A lone phenylalanine sits among leucines and isoleucines at this site on a polyketide cyclase from Pontibacillus. It lies on a helix that, with neighbouring strands, forms a greasy patch edged by charged side chains.

The target sequence: MTAFSDQVTIAKPKEEVFTFLTSFDNATTIMPNVVKNEILTEGPFGVGTRFKETRLIRGREASSEIEVTEYEPNEKFSVRSELEGLATLYHYKLKSTETGGTEVTFECEINASSLKMKLIKPLFKRIMKKEDGDHVRRMKEAMEEENSEKS

The starting design, a 92-residue minibinder: KKKIDYKELMDALKKAKTKEEKVEVLRRYFDGLPIFYNFFRKMFGIDKDSGEDEEEVREEILELVYELMVEEFEDNKEESEEHLRDVVAEEN

All structures and changes in binding described here came from a computer model's assessment of predicted interfaces, and none was measured. Mutated positions always belong to the binder.

## Variant 1: positions 71 and 86

Glu71Asp shortened a helix 4 residue that formed a salt bridge with target Lys130, and Asp86Gly changed a helix 5 residue with no steady contact. The variant ranked level with the starting design, which was kept. Asp71 retained the bridge, suggesting that either acid could reach the lysine.

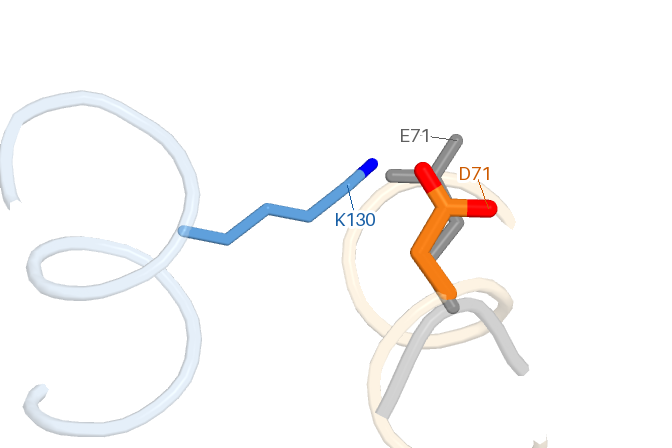
Glu71Asp beside target Lys130, with the old side chain gray, the new one orange and the target's residues blue. In every panel, a dashed line is a polar contact in that particular model; only those that persist from model to model count as bonds in the text.

## Variant 2: positions 31, 86 and 87

Asp31Pro, in a loop, joined Asp86Met and Val87Leu in helix 5, all at positions without lasting target contact. Predicted binding was weaker, and the mutations were dropped. Met86 and Leu87 both reached target Leu119, but the pose shifted and binder Tyr6 lost its contacts. Which mutation was responsible remained unclear.

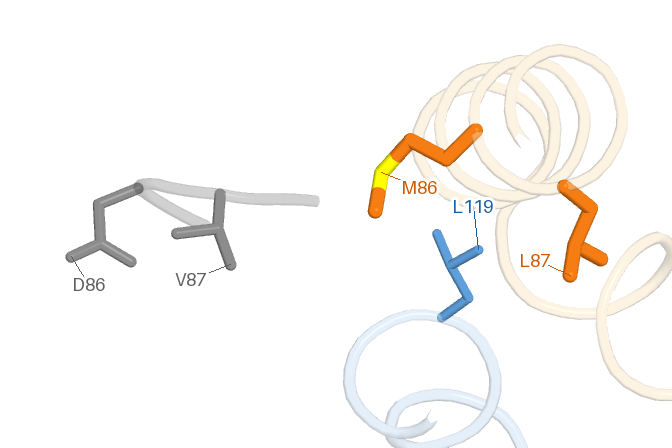
Val87Leu and Asp86Met near target Leu119, with the old binder laid onto the new pose.

## Variant 3: positions 39, 68 and 71

Phe39Leu replaced a helix 3 ring lying against target Leu83, Glu84, Leu86, Met117, Ile120 and Phe124. Leu68Trp enlarged a neighbour of target Ile127, and Glu71Arg reversed the charge facing target Lys130. This combination ranked lower than the start. In a shifted pose, Leu39 missed Phe124 and Arg71 made no steady contact, losses that probably outweighed Trp68's added reach to target Ile57 and Glu131.

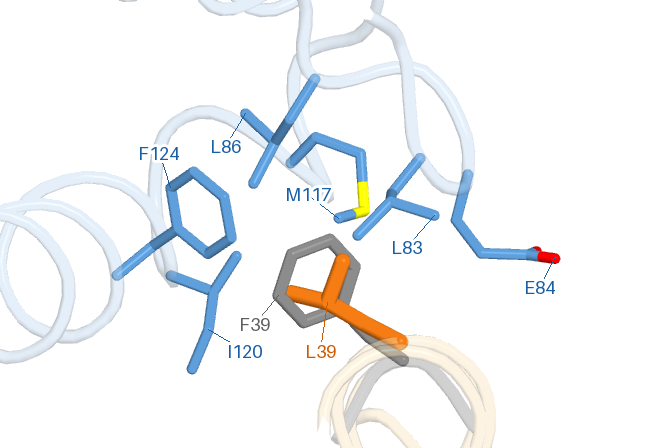
Phe39Leu among target Leu83, Glu84, Leu86, Met117, Ile120 and Phe124.

## Variant 4: positions 10, 35 and 87

Met10Tyr altered a helix 1 contact with target Arg126, Ile35Arg a loop contact with target Lys116 and Met117, and Val87Ser an unengaged position. Together they were predicted to destabilize the complex and were discarded. Arg35 paired with target Glu84, but Tyr10 lost contact, and the binder shifted so that its Tyr6, Phe30 and Phe36 left target Leu123. The salt bridge was apparently poor compensation for that nonpolar packing.

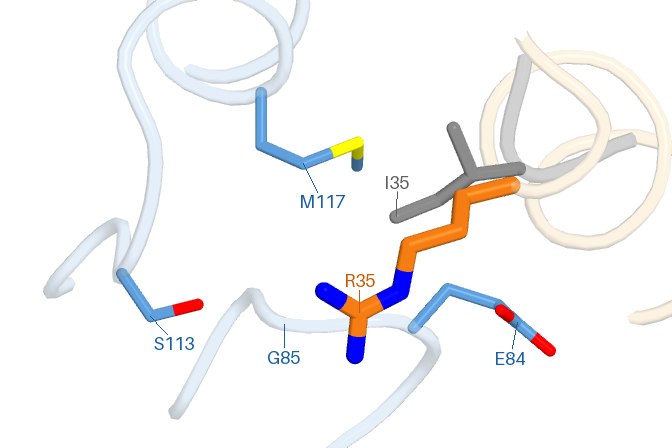
Ile35Arg with target Glu84, Gly85, Ser113 and Met117, the old binder overlaid on the new pose.

## Variant 5: positions 60, 72 and 84

Glu60Gln and Glu72Ser removed helix 4 acids paired with target Arg60 and Arg126, respectively, while Leu84Lys changed a residue off the interface. Predicted binding was essentially unchanged, so the starting design stayed. Gln60 only grazed Arg60, and Ser72 hydrogen-bonded to Arg126. Neither salt bridge seemed essential in this pose.

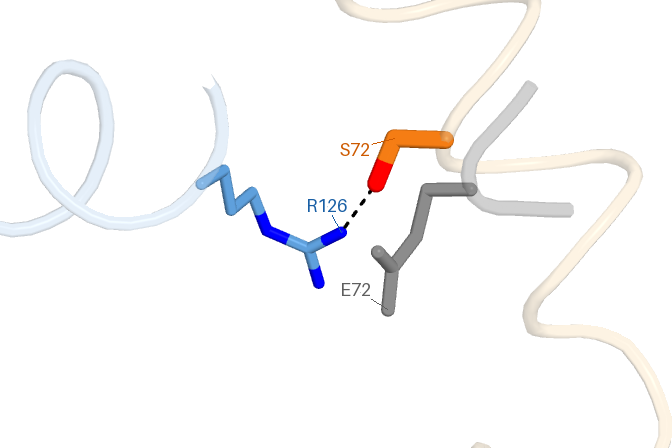
Glu72Ser beside target Arg126.

## Variant 6: positions 82 and 86

Glu82Gln and Asp86Pro neutralized two helix 5 acids that had no steady partner on the target. The ranking held about even, and neither was adopted. Although the pose moved, both new residues stayed clear of the target, which may explain their lack of effect.

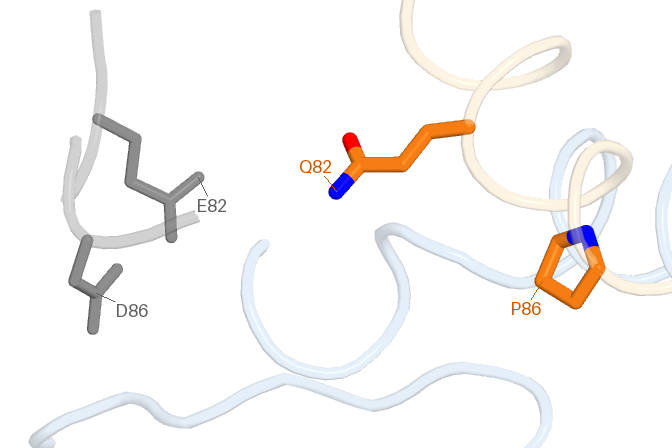
Asp86Pro and Glu82Gln, with the old binder laid onto the new pose and no target residue close enough to draw.

## Variant 7: positions 78 and 86

Glu78Lys reversed one charge in helix 5 and Asp86Glu lengthened another, both at positions lacking regular target contact. The pair ranked below the start. Neither new side chain engaged the target, so the contacts did not explain the decline.

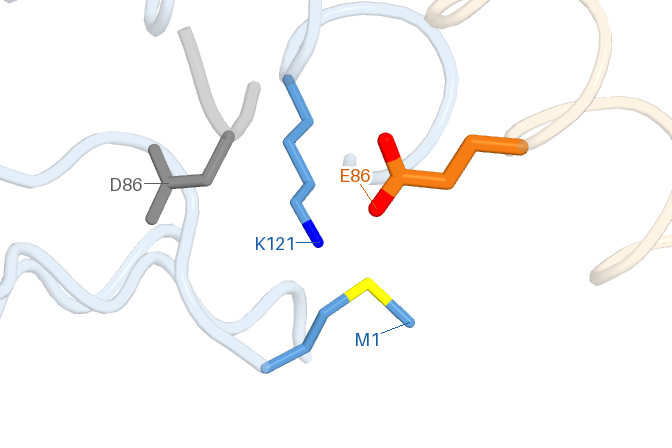
Asp86Glu with target Met1 and Lys121, the old binder overlaid on the new pose.

## Variant 8: positions 68 and 84

Leu68Trp put a large ring where leucine had rested on target Ile127, and Leu84Arg added a charge away from the interface. Binding was predicted to weaken, leaving the starting design in place. Trp68 still touched only Ile127, Arg84 found no partner, and the pose shifted. The extra bulk may have been hard to accommodate, though it was not tested alone.

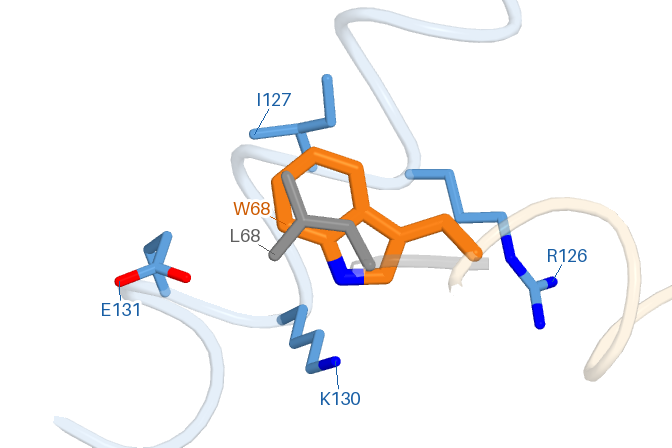
Leu68Trp near target Arg126, Ile127, Lys130 and Glu131.

## Variant 9: positions 6 and 69

Tyr6Glu removed a helix 1 ring that lay on target Pro122 and Leu123 and hydrogen-bonded to the backbone of target Leu119. Met69Phe changed a helix 4 contact with Leu123. The variant ranked lower and was set aside. Phe69 reached target Arg126 as well as Leu123, but Glu6 merely brushed Pro122, and binder Phe36 left Leu123 as the pose moved. An acid was probably a poor cover for this nonpolar surface.

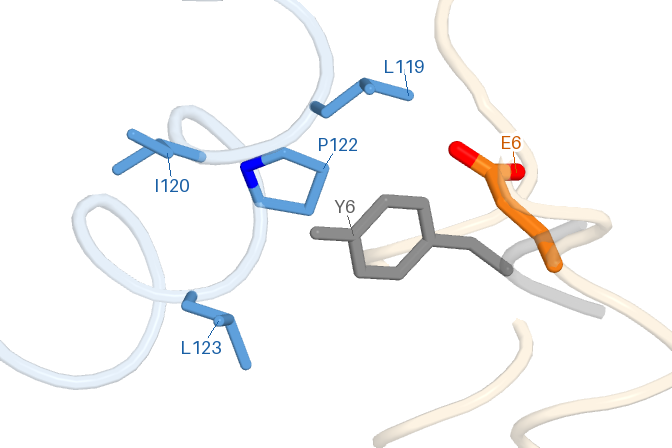
Tyr6Glu beside target Leu119, Ile120, Pro122 and Leu123.

## Variant 10: positions 44, 68 and 71

Phe44Tyr added a hydroxyl to a helix 3 ring touching target Ile57, Leu68Tyr enlarged the neighbour of target Ile127, and Glu71Pro removed the partner of target Lys130. Weaker predicted binding ruled the set out. Tyr44 kept Ile57 and Tyr68 gained a hydrogen bond to target Glu131, but Pro71 made no steady contact, and binder Tyr6 and Phe36 lost target Leu123. Proline, which lacks a backbone amide hydrogen, may also have strained helix 4.

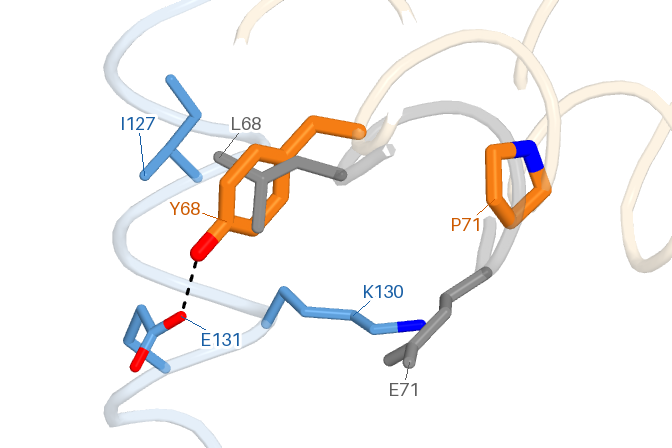
Leu68Tyr and Glu71Pro near target Ile127, Lys130 and Glu131.

## Variant 11: positions 40 and 72

Phe40Met replaced a helix 3 ring packed against target Ile120, Leu123 and Ile127, and Glu72Lys reversed the charge paired with target Arg126. The mutations were predicted to destabilize the complex and were not kept. Met40 scarcely reached Ile127, and Lys72 lay against target Lys130. Since variant 5 had tolerated losing the acid at 72, the missing ring or the new positive charge seemed the likelier cause.

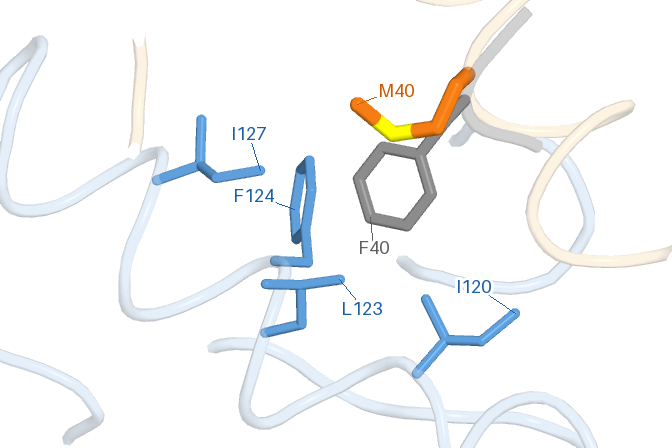
Phe40Met facing target Ile120, Leu123, Phe124 and Ile127.

## Variant 12: positions 44 and 87

Phe44Leu shrank the side chain on target Ile57, and Val87Leu lengthened one that had no steady contact. Predicted binding was far stronger, making this the best design so far.

Leu44 kept Ile57 and Leu87 reached target Leu119. The binder resettled, bringing its Ile35 onto target Ile120, Phe36 onto Leu119 and Leu68 onto target Leu123, while its Tyr6 let go. The smaller residue at 44 may have allowed a closer fit. Variant 2 had also carried Leu87 and lost the Tyr6 contacts, so Val87Leu did not guarantee a gain, but neither mutation was isolated.

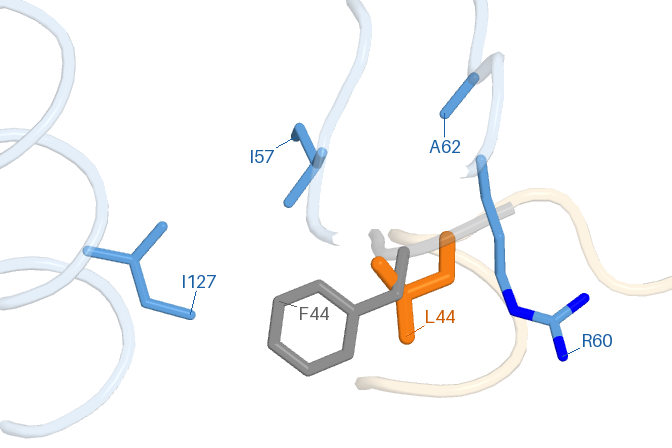
Phe44Leu near target Ile57, Arg60, Ala62 and Ile127.

## Variant 13: positions 39 and 64

On this new background, Phe39Leu trimmed the ring spanning target Leu83, Glu84, Leu86, Ile120 and Phe124, and Leu64Trp enlarged a helix 4 contact with target Arg58. The result ranked far below variant 12, which was retained. Trp64 added target Ile57 and Ile127, but Leu39 and binder Ile35 lost Ile120, and binder Phe36 left target Leu119 and Leu123. As in variant 3, leucine seemed too small to span the patch, although tryptophan's bulk could have contributed.

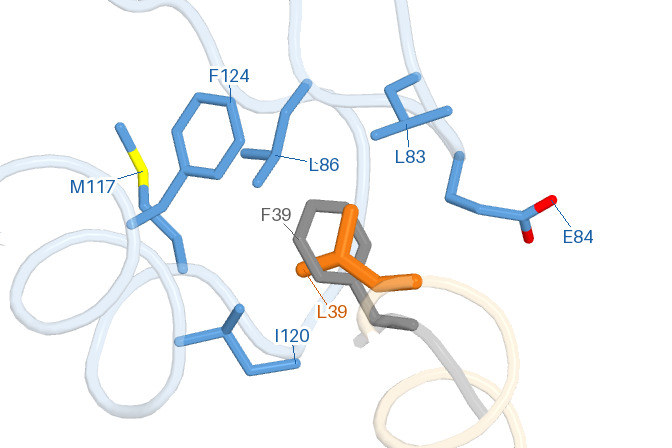
Phe39Leu with target Leu83, Glu84, Leu86, Met117, Ile120 and Phe124.

## Variant 14: positions 60, 64 and 71

Glu60Asn removed the salt bridge to target Arg60, Leu64Met changed the contact with target Arg58, and Glu71Lys reversed an acid that touched target Arg126 and paired with target Lys130. Predicted binding was much weaker, so variant 12 stood. Met64 kept Arg58, but Asn60 and Lys71 hardly met the target, and binder Leu68 lost target Leu123. Repulsion between Lys71 and the target's basic edge was a plausible cause.

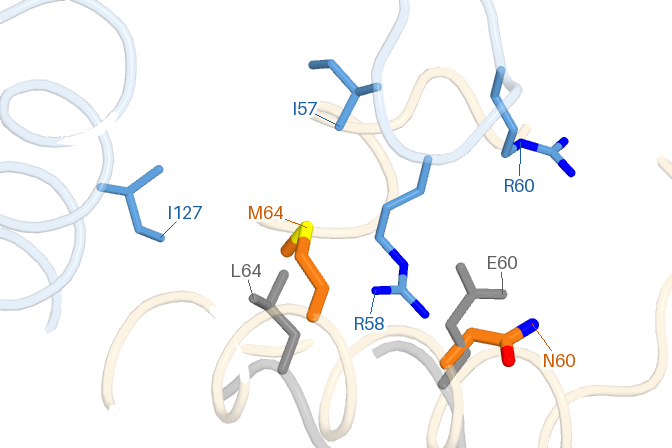
Leu64Met and Glu60Asn near target Ile57, Arg58, Arg60 and Ile127.

## Variant 15: positions 31, 43 and 64

Asp31Pro changed a loop residue off the interface, Met43Leu a helix 3 contact with target Leu83, Phe124 and Ile127, and Leu64Tyr the neighbour of target Arg58. The trio ranked higher than variant 12 and became the best design so far.

Leu43 traded Ile127 for target Ile57, while Tyr64 picked up Ile127 and kept Arg58, which also paired with binder Glu67. Pro31 remained out of contact. This shared coverage of the two isoleucines probably helped, even though binder Ile35 and Phe40 lost target Ile120. No mutation could be credited alone.

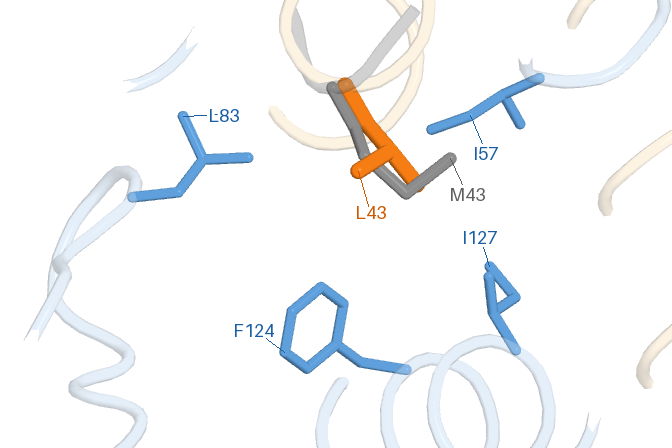
Met43Leu among target Ile57, Leu83, Phe124 and Ile127.

## Variant 16: positions 60, 65 and 69

Glu60Leu took away the acid paired with target Arg60. Val65Leu and Met69Phe enlarged residues that respectively skimmed and rested on target Leu123. They were predicted to destabilize the complex greatly, and variant 15 was kept. Leu60 lost contact, and the larger side chains gained no partners. Binder Leu43, Glu67 and Leu68 lost target Ile57, Arg58 and Leu123, respectively, suggesting that crowding or the missing acid had unsettled the fit.

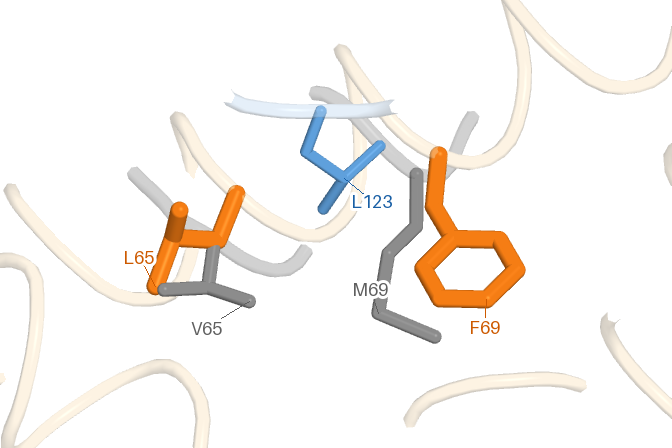
Met69Phe and Val65Leu beside target Leu123.

## Variant 17: positions 45 and 68

Gly45Val added a side chain to a loop that just brushed target Glu61 and Ala62. Leu68Asp put an acid where leucine had covered target Leu123, Arg126 and Ile127. The variant ranked below variant 15 and was dropped. Val45 made a backbone hydrogen bond with Glu61, and Asp68 formed salt bridges with Arg126 and target Lys130. However, Asp68 left Ile127, binder Leu43 and Leu44 left target Ile57, and Leu43 also lost target Phe124. The polar gains apparently did not repay the lost packing.

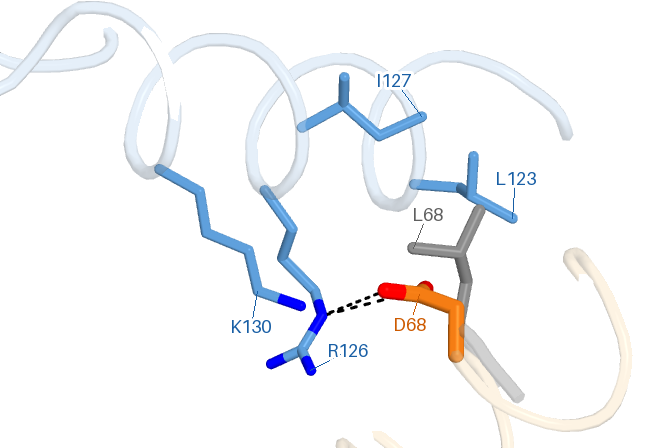
Leu68Asp near target Leu123, Arg126, Ile127 and Lys130.

## Variant 18: positions 60, 65 and 71

Glu60Ala removed the partner of target Arg60, Val65Gln made a slight contact with target Leu123 polar, and Glu71Arg reversed an acid bridging target Arg126 and Lys130. Predicted binding was far weaker than for variant 15. Ala60 and Gln65 had no steady contact, and Arg71 merely lay against Arg126. Losing salt bridges on both sides of the patch, while adding a like charge, probably accounted for much of the drop.

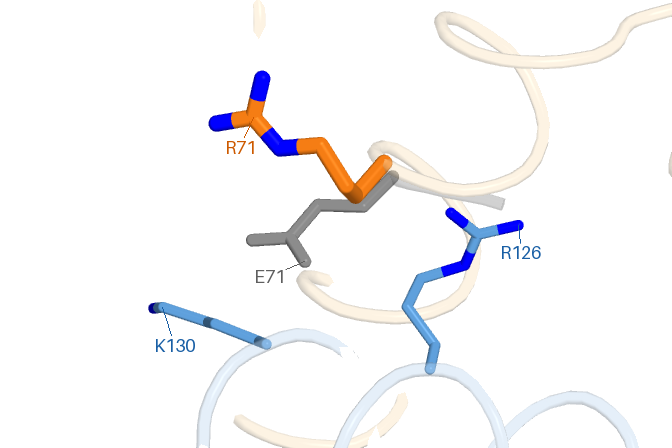
Glu71Arg beside target Arg126 and Lys130.

## What this target wants

Variant 15 was the best design overall, carrying Asp31Pro, Met43Leu, Phe44Leu, Leu64Tyr and Val87Leu. It ranked far above the start, and its interface was predicted with confidence.

Its sequence: KKKIDYKELMDALKKAKTKEEKVEVLRRYFPGLPIFYNFFRKLLGIDKDSGEDEEEVREEILEYVYELMVEEFEDNKEESEEHLRDLVAEEN

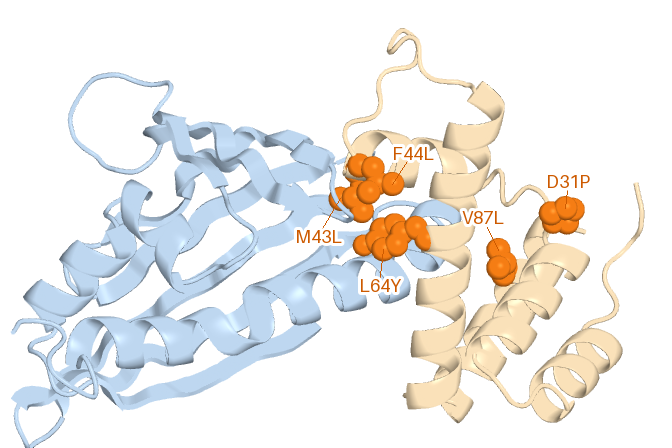
The whole final complex, with the target pale blue, the binder pale orange and side chains that differ from the start as orange spheres.

The predictions favored a nonpolar centre built on binder helices 3 and 4. Phenylalanines at 36, 39 and 40 covered the target helix from Leu119 to Ile127, with Phe39 also reaching target Leu83 and Leu86. Leucines suited positions 43 and 44 against target Ile57, and position 68 against target Leu123 and Ile127. Tyrosine at 64 spanned target Arg58 and Ile127.

Around that centre, the predictions favored complementary charges: binder Glu60 for target Arg60, Glu67 for target Arg58, Lys42 for target Glu84, and an acid at 71 for target Lys130 and Arg126. The acids at 60 and 72 were dispensable in the starting pose, but every later variant lacking Glu60 ranked far lower.

The changes to avoid, on these predictions, were smaller side chains at 39 or 40, aromatic or acidic ones at 68, phenylalanine at 69, and positive charge at 71 or 72. Each was tried only alongside other mutations, so these warnings remain inferences. New polar contacts did not rescue variants that gave up packing on the nonpolar patch.